The target is ribosomal silencing factor RsfS from Coriobacteriia.

Target sequence: MAVTSLELAKTAAIAADQKKAEDILVLDLTGLSDVCDYFVICTGGNARLADAIVDEVREKVTANCGVRPISTEGRDGLNWILIDYGSVVVHVFQPEVRSYYRLERLWADAPRIELDIEGAMTSEIPCADLPEDALAPAFELSEDDLVDNLPESVDPTE

Starting nanobody, numbered sequentially rather than by an antibody scheme: QVQLQESGGGLVQAGGSLRLSCAVSGSISRINQMDWYRQAPGKQRELVASLLLPSVTKYADSVKGRFTITRDNAKNTVYLQMNSLKPEDTAVYYCHAVLSEADRPDTLYDYWGQGTQVTVSS

Predicted complex (target, then binder):
């Protein structure tokens, strides 16, 4: 019998918690997306922890669900790692990137799955300034910046 | 240098259709998110559609069922198919992307296009 998308999502969330991920959140997209049933979103406090969380999630999903990811993206940078299981996508952020993109705000309409784990998200994450050189300067575009002109597309790392 | 180039805007009668394109050029490692925003005269910019890697989409309520965002991974191009257009859809449409460059795969950048005008006549 195949494991459900919900069971896979919960297995991933529990694995993340076992590696001390913070602000763990499972979003129910089944009413909102035709291709993805759940997002699992969590925070690893630094690059090493984020990478360890990814390993634990993959290990436990393989062991408990018998499923390997279609792809894993972003491990070379560890700021925002994505583990694609098809109907479940796991997002592991470092704190600054989590606070800037606030993926859960984009999906505020999605019901949240109750989690009985220590690292479950219990309050909204405050919006934070982007670290220097972590992301492109387009974050300086507020809603009002588009009244005059869009910023030029430039490489901020030079 | 990474650049975003919109095309496909223009004048169309109410009830008509347009397809906007946004081509991303330059050396890209990966694209995490591509979006369409729009801004009507005298109004604030609003998100129209978002496509998050690998293929999860989100739409503004005002366009659900009428607009479709899709992506051609082979060409680093995103599309916005706009059907059943209304005068209220008149705006400049901007492409936006969150991506990493090939020589700096560990750093995400935000990029914006210059915008393309869509005008829907009644």
């Amino acid at each position: 019998m195949a494991v459900t998308s919900l069971e896979l999502a919960k297995t991933a969330a529990i694995a993340a918690d076992q590696k001390k991920a913070e602000d763990i959140l499972v979003l129910d997209l089944t009413g909102l997306s035709d291709v993805c049933d759940y997002f699992v979103i969590c925070t690893g406090g630094n690059a090493r922890l984020a990478d360890a969380i990814v390993d634990e999630v993959r290990e436990k999903v393989t062991a408990n669900c018998g499923v390997r990811p279609i792809s894993t993206e972003g491990r070379d940078g560890l700021n925002w790692i994505l583990i694609d299981y098809g109907s479940v996508v796991v997002h592991v952020f470092q704190p600054e990137v989590r606070s800037y993109y606030r993926l859960e705000r984009l999906w505020a309409d999605a019901p949240r799955i109750e989690l009985d784990i220590e690292g479950a998200m219990t309050s909204e994450i405050p919006c934070a300034d982007l670290p220097e050189d972590a992301l492109a300067p387009a974050f300086e575009l507020s809603e009002d910046d588009l009244v005059d002109n869009l910023p030029e597309s430039v490489d901020p790392t030079e | 240098q990474v650049q975003l180039q919109e095309s496909g805007g223009g004048l169309v009668q109410a009830g008509g259709s347009l397809r906007l394109s946004c081509a991303v050029s330059g050396s890209i490692s990966r694209i995490n998110q591509m979006d369409w925003y729009r801004q009507a005269p005298g109004k604030q910019r609003e998100l129209v559609a978002s496509l998050l890697l690998p293929s999860v989409t989100k739409y503004a309520d005002s366009v659900k069922g009428r607009f479709t965002i899709t992506r051609d991974n082979a060409k680093n191009t995103v599309y916005l198919q706009m059907n059943s257009l209304k005068p209220e859809d008149t705006a400049v449409y901007y492409c936006h992307a969150v991506l990493s460059e090939a020589d700096r795969p560990d750093t995400l950048y935000d990029y914006w296009g210059q915008g393309t005008q869509v005008t829907v006549s009644s």

All structures and binding changes here are computed predictions, not measurements.

Problem: Does D110S improve, impair or maintain binding relative to the starting nanobody, our baseline?

Solution: It is predicted to impair binding. In the binder's CDR3 loop, D110 hydrogen-bonds to target Y100 and Y101. Serine is shorter and uncharged, so it may be a poorer partner for those tyrosine hydroxyls, though the variant has no reliable pose to check.

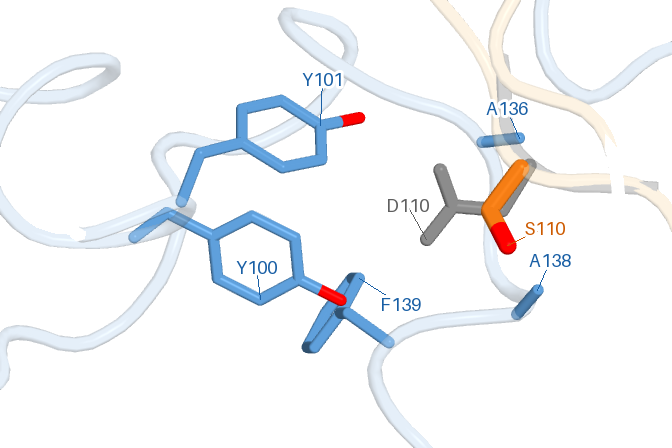
D110S overlaid on the baseline pose near target Y100 and Y101, with the old side chain gray, the new one orange and target residues blue. Only one of the repeated predictions is pictured each time, with dashes for its possible hydrogen bonds; only those that persist from model to model count as bonds in the text.

Problem: Could S50Y cost the binder some of its grip?

Solution: Yes, the predicted grip loosens. S50, in CDR2, only grazes target L106. The tyrosine variant cannot be placed with confidence, perhaps because there is too little room here for an aromatic ring.

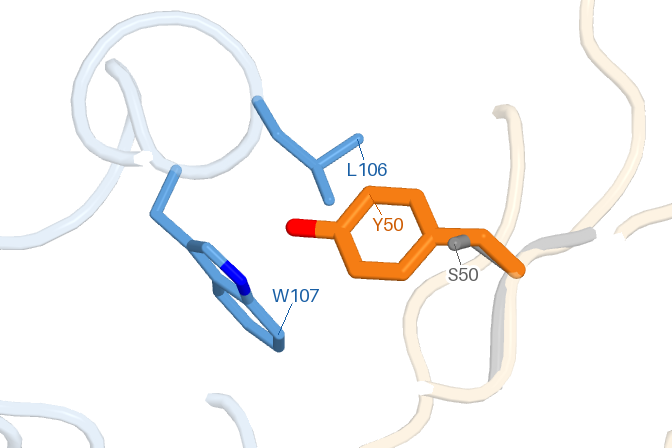
S50Y overlaid on the baseline pose, beside target L106 and W107.

Problem: Should I worry about what L52D does to binding?

Solution: Yes, binding is predicted to be far worse. L52, in CDR2, rests against target F39, W80 and L103, a hydrophobic patch well suited to leucine. No dependable pose emerges with aspartate. Burying a charge there would probably strip away its water with little in return.

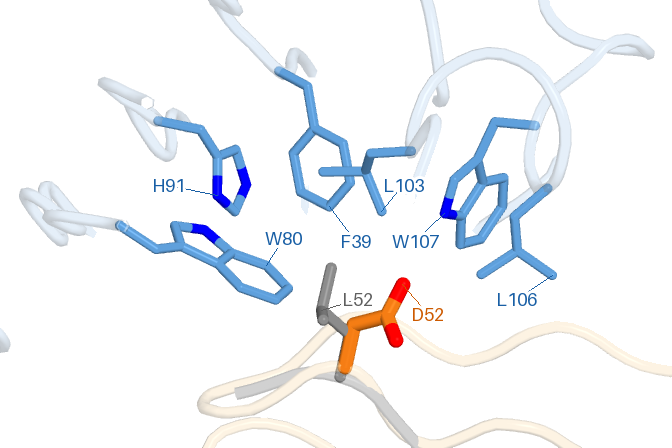
L52D overlaid on the baseline pose, among target F39, W80 and L103.

Problem: If we swap in K58I, does the binder hold on any differently?

Solution: Yes, its modelled hold weakens. K58, in CDR2, lies against target L106 and W107 and forms a salt bridge with target D109. Isoleucine offers hydrocarbon but no charge, so losing that bridge is a plausible cause, although the variant's pose is uncertain.

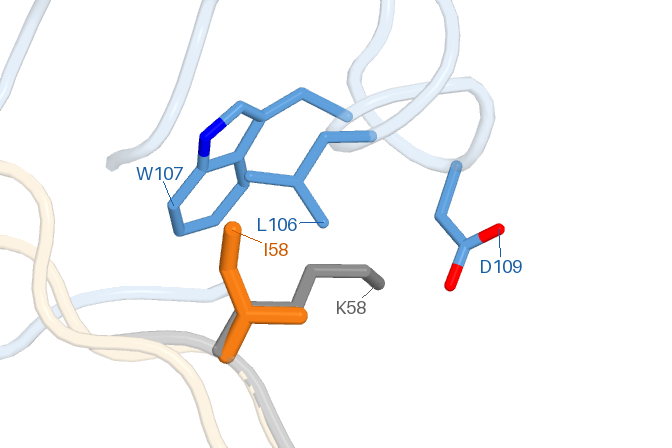
K58I overlaid on the baseline pose, with target L106, W107 and D109.

Problem: Is Q33M better, worse or the same as the baseline?

Solution: Better, by prediction. Q33, in CDR1, only brushes target W80 and L106, and methionine makes no consistent contact with the target. The pose shifts, but the contacts do not explain the gain. Q33M joins the baseline.

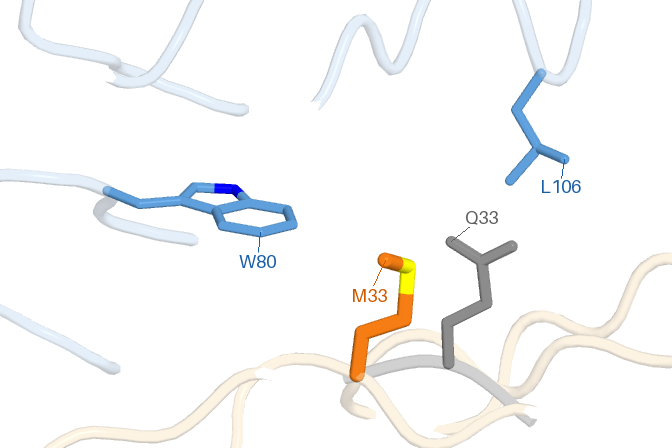
Q33M, with target W80 and L106.

Problem: Does N32G retain, exceed or fall short of the new baseline's binding?

Solution: It is predicted to fall far short. N32, in CDR1, leans on target W80, and the glycine variant yields no trustworthy pose. Removing the side chain may both sacrifice that packing and make the loop too flexible.

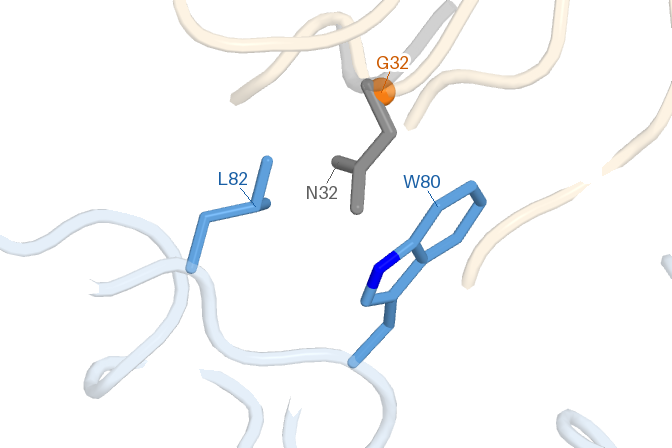
N32G overlaid on the baseline pose, near target W80 and L82.

Problem: Is D110W likely to strengthen, weaken or preserve binding?

Solution: Computed binding weakens greatly. The binder's D110 both hydrogen-bonds to and packs against target Y100 and Y101. Tryptophan is much bulkier and cannot accept hydrogen bonds as a carboxylate does. Its placement is unresolved, but together with D110S, the result suggests a need for specific polar contacts.

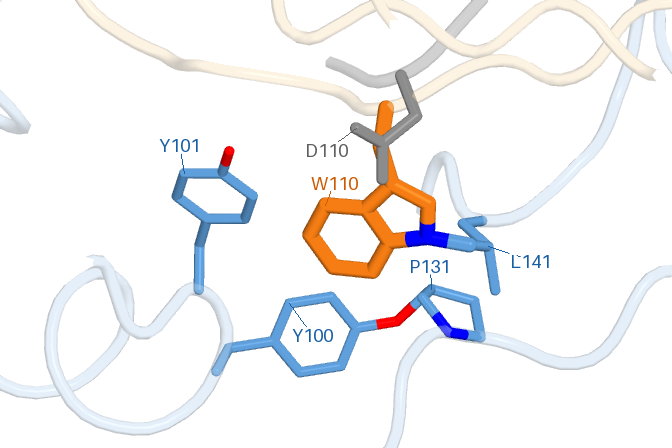
D110W, with target Y100 and Y101.

Problem: Could K58L change the binder's grip?

Solution: Yes, the predicted grip becomes far looser. Leucine might mimic lysine's packing against target L106 and W107, but it cannot form the salt bridge to target D109, and no convincing pose results. As with isoleucine, hydrophobic character alone seems insufficient.

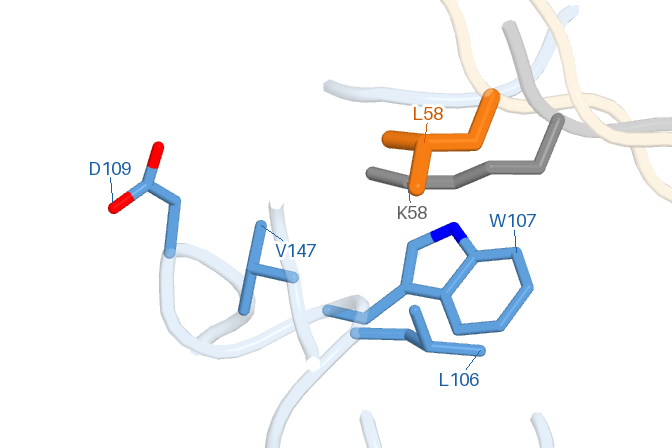
K58L, with target L106, W107 and D109.

Problem: Is L108V any cause for concern?

Solution: No, predicted binding stays about the same. L108, in CDR3, touches target N79, W80 and Y101. The shorter valine keeps N79 and Y101 but loses W80. As the pose shifts, binder P54 gains contact with target L82, which may compensate. The baseline keeps leucine.

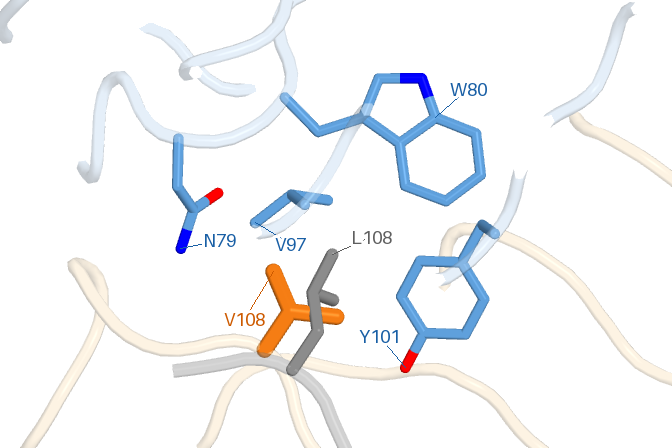
L108V, with target N79, W80 and Y101.

Problem: With P105Q in place, does the binder hold the target any differently?

Solution: Yes, it is expected to hold less well. P105, in CDR3, sits against target D76, and so does glutamine in a shifted pose. The contacts leave the loss unexplained, though proline's rigid ring may help shape the loop.

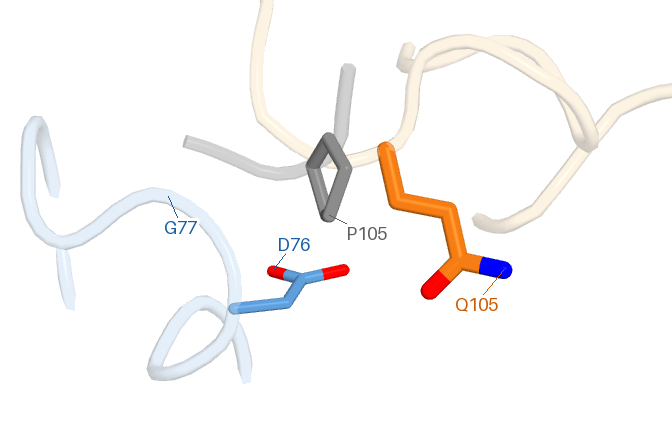
P105Q, with target D76 and G77.

Problem: Does V56W bind better than the baseline, worse or about the same?

Solution: Far worse, the prediction says. V56, in CDR2, nestles against target C36, F39 and W107. This hydrophobic spot suits a compact valine, and tryptophan probably overfills it, although there is no reliable pose to confirm a clash.

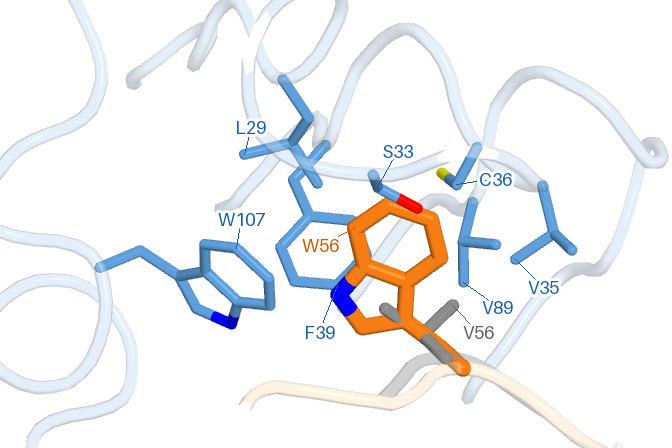
V56W overlaid on the baseline pose, among target C36, F39 and W107.

Problem: Does D110E match, surpass or trail the baseline?

Solution: Its predicted binding trails by a wide margin. Like aspartate, glutamate packs against target Y100 and Y101 and hydrogen-bonds to Y100, but the hydrogen bond to Y101 disappears. The pose shifts, bringing binder L108 against target V97 and breaking binder R30's hydrogen bond to target N79. The charge is unchanged and the side chain just one carbon longer, so precise reach appears to matter.

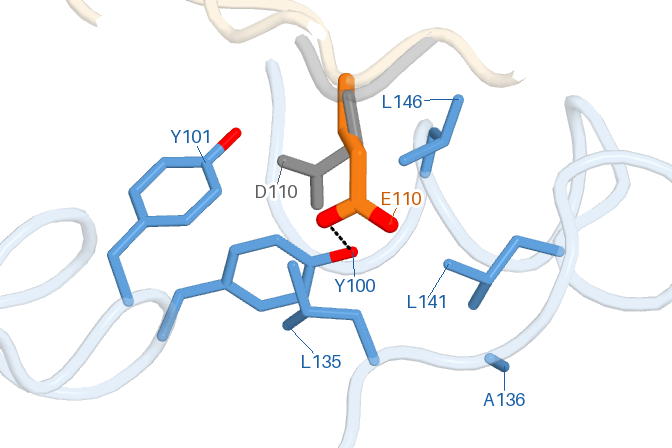
D110E near target Y100 and Y101, with the baseline binder overlaid on the new pose.

Problem: Should we expect N32Y to improve, impair or maintain binding?

Solution: It improves predicted binding. Tyrosine keeps asparagine's contact with target W80 and also reaches target L82. In the shifted pose, binder R30 gains packing and a salt bridge with target E73, while target N79 loses its hydrogen bond to R30 and its contact with binder L108. Read alongside N32G, this suggests that CDR1 benefits from covering more of this hydrophobic surface. The baseline becomes Q33M+N32Y.

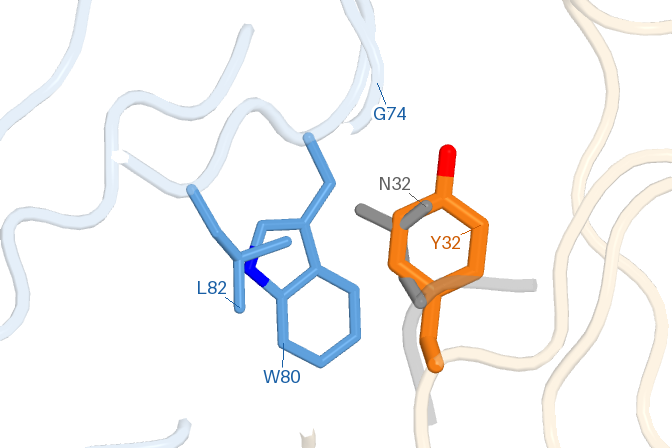
N32Y, with target G74, W80 and L82.

Problem: Could D103G cost the binder any grip?

Solution: No, the modelled grip tightens. Neither aspartate nor glycine at this CDR3 position stays in contact with the target, so direct contacts offer no explanation. The pose moves, and perhaps losing a charge or freeing the backbone helps the loop settle. D103G is carried forward.

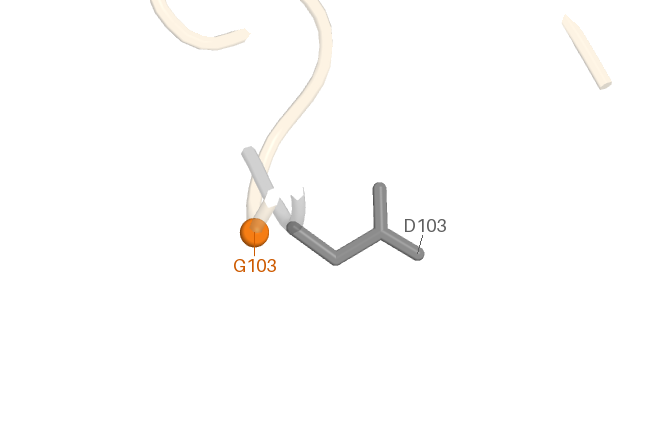
D103G, with no target residue close enough to be drawn.

Problem: Should I be concerned about L108P?

Solution: Yes, binding is predicted to worsen. The binder's L108 now rests on target W80 and Y101, and proline trades W80 for target V97. As the pose shifts, binder R30 gains a hydrogen bond to the backbone of target W80, binder D106 meets target D76, and binder T107 hydrogen-bonds to target N79. However, R30 loses its salt bridge to target E73, binder Y32 leaves target L82, and binder P54 leaves target V89. Valine also gave up W80, at no clear cost, so proline's backbone constraint and the wider rearrangement are likelier causes. Leucine stays.

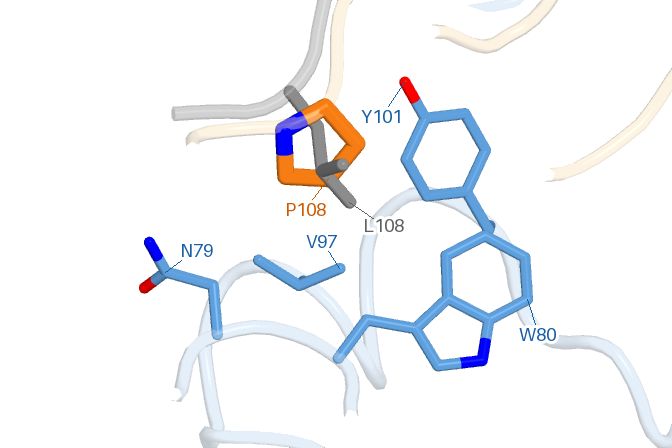
L108P near target N79, W80, V97 and Y101, with the baseline binder overlaid on the new pose.

The best design overall is N32Y+Q33M+D103G. It is predicted to bind far better than the starting nanobody, and its interface is modelled with confidence.

Final sequence: QVQLQESGGGLVQAGGSLRLSCAVSGSISRIYMMDWYRQAPGKQRELVASLLLPSVTKYADSVKGRFTITRDNAKNTVYLQMNSLKPEDTAVYYCHAVLSEAGRPDTLYDYWGQGTQVTVSS

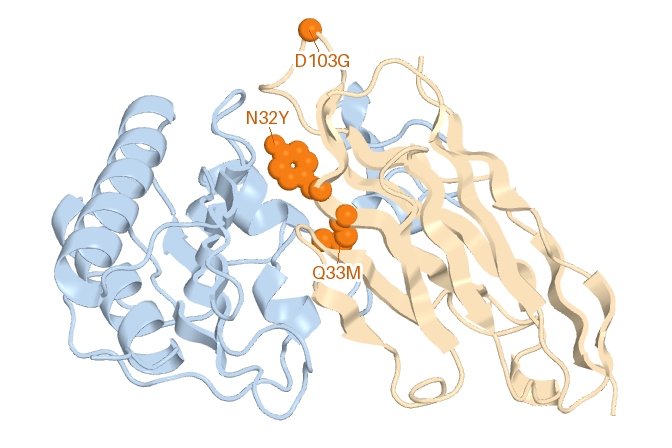
The final complex, with the target pale blue, the binder pale orange and the N32Y+Q33M+D103G positions as orange spheres.

So what does RsfS want from a binder? The predictions favor well-fitted side chains over its hydrophobic surface: an aromatic Y32 on target W80 and L82, a nonpolar L52 on target F39, W80 and L103, and a compact V56 on target C36, F39 and W107. Binder L108 covers target W80 and Y101, with valine tolerated in its place.

They also favor matched polar partners. Binder K58 supplies a positive charge for target D109, and binder D110 has the reach to hydrogen-bond with target Y101. Binder R30 forms salt bridges with target E73 and D76 in the final model, though no trial edits it. The binder's M33, G103 and P105 are preferred too, for reasons the contacts do not reveal.

The edits to avoid, by these predictions, are those that put a negative charge at binder position 52, add large rings at 50 or 56, remove the side chain at 32, make 58 purely hydrophobic or put proline at 108. At 110, they favor aspartate over every replacement tried, even glutamate.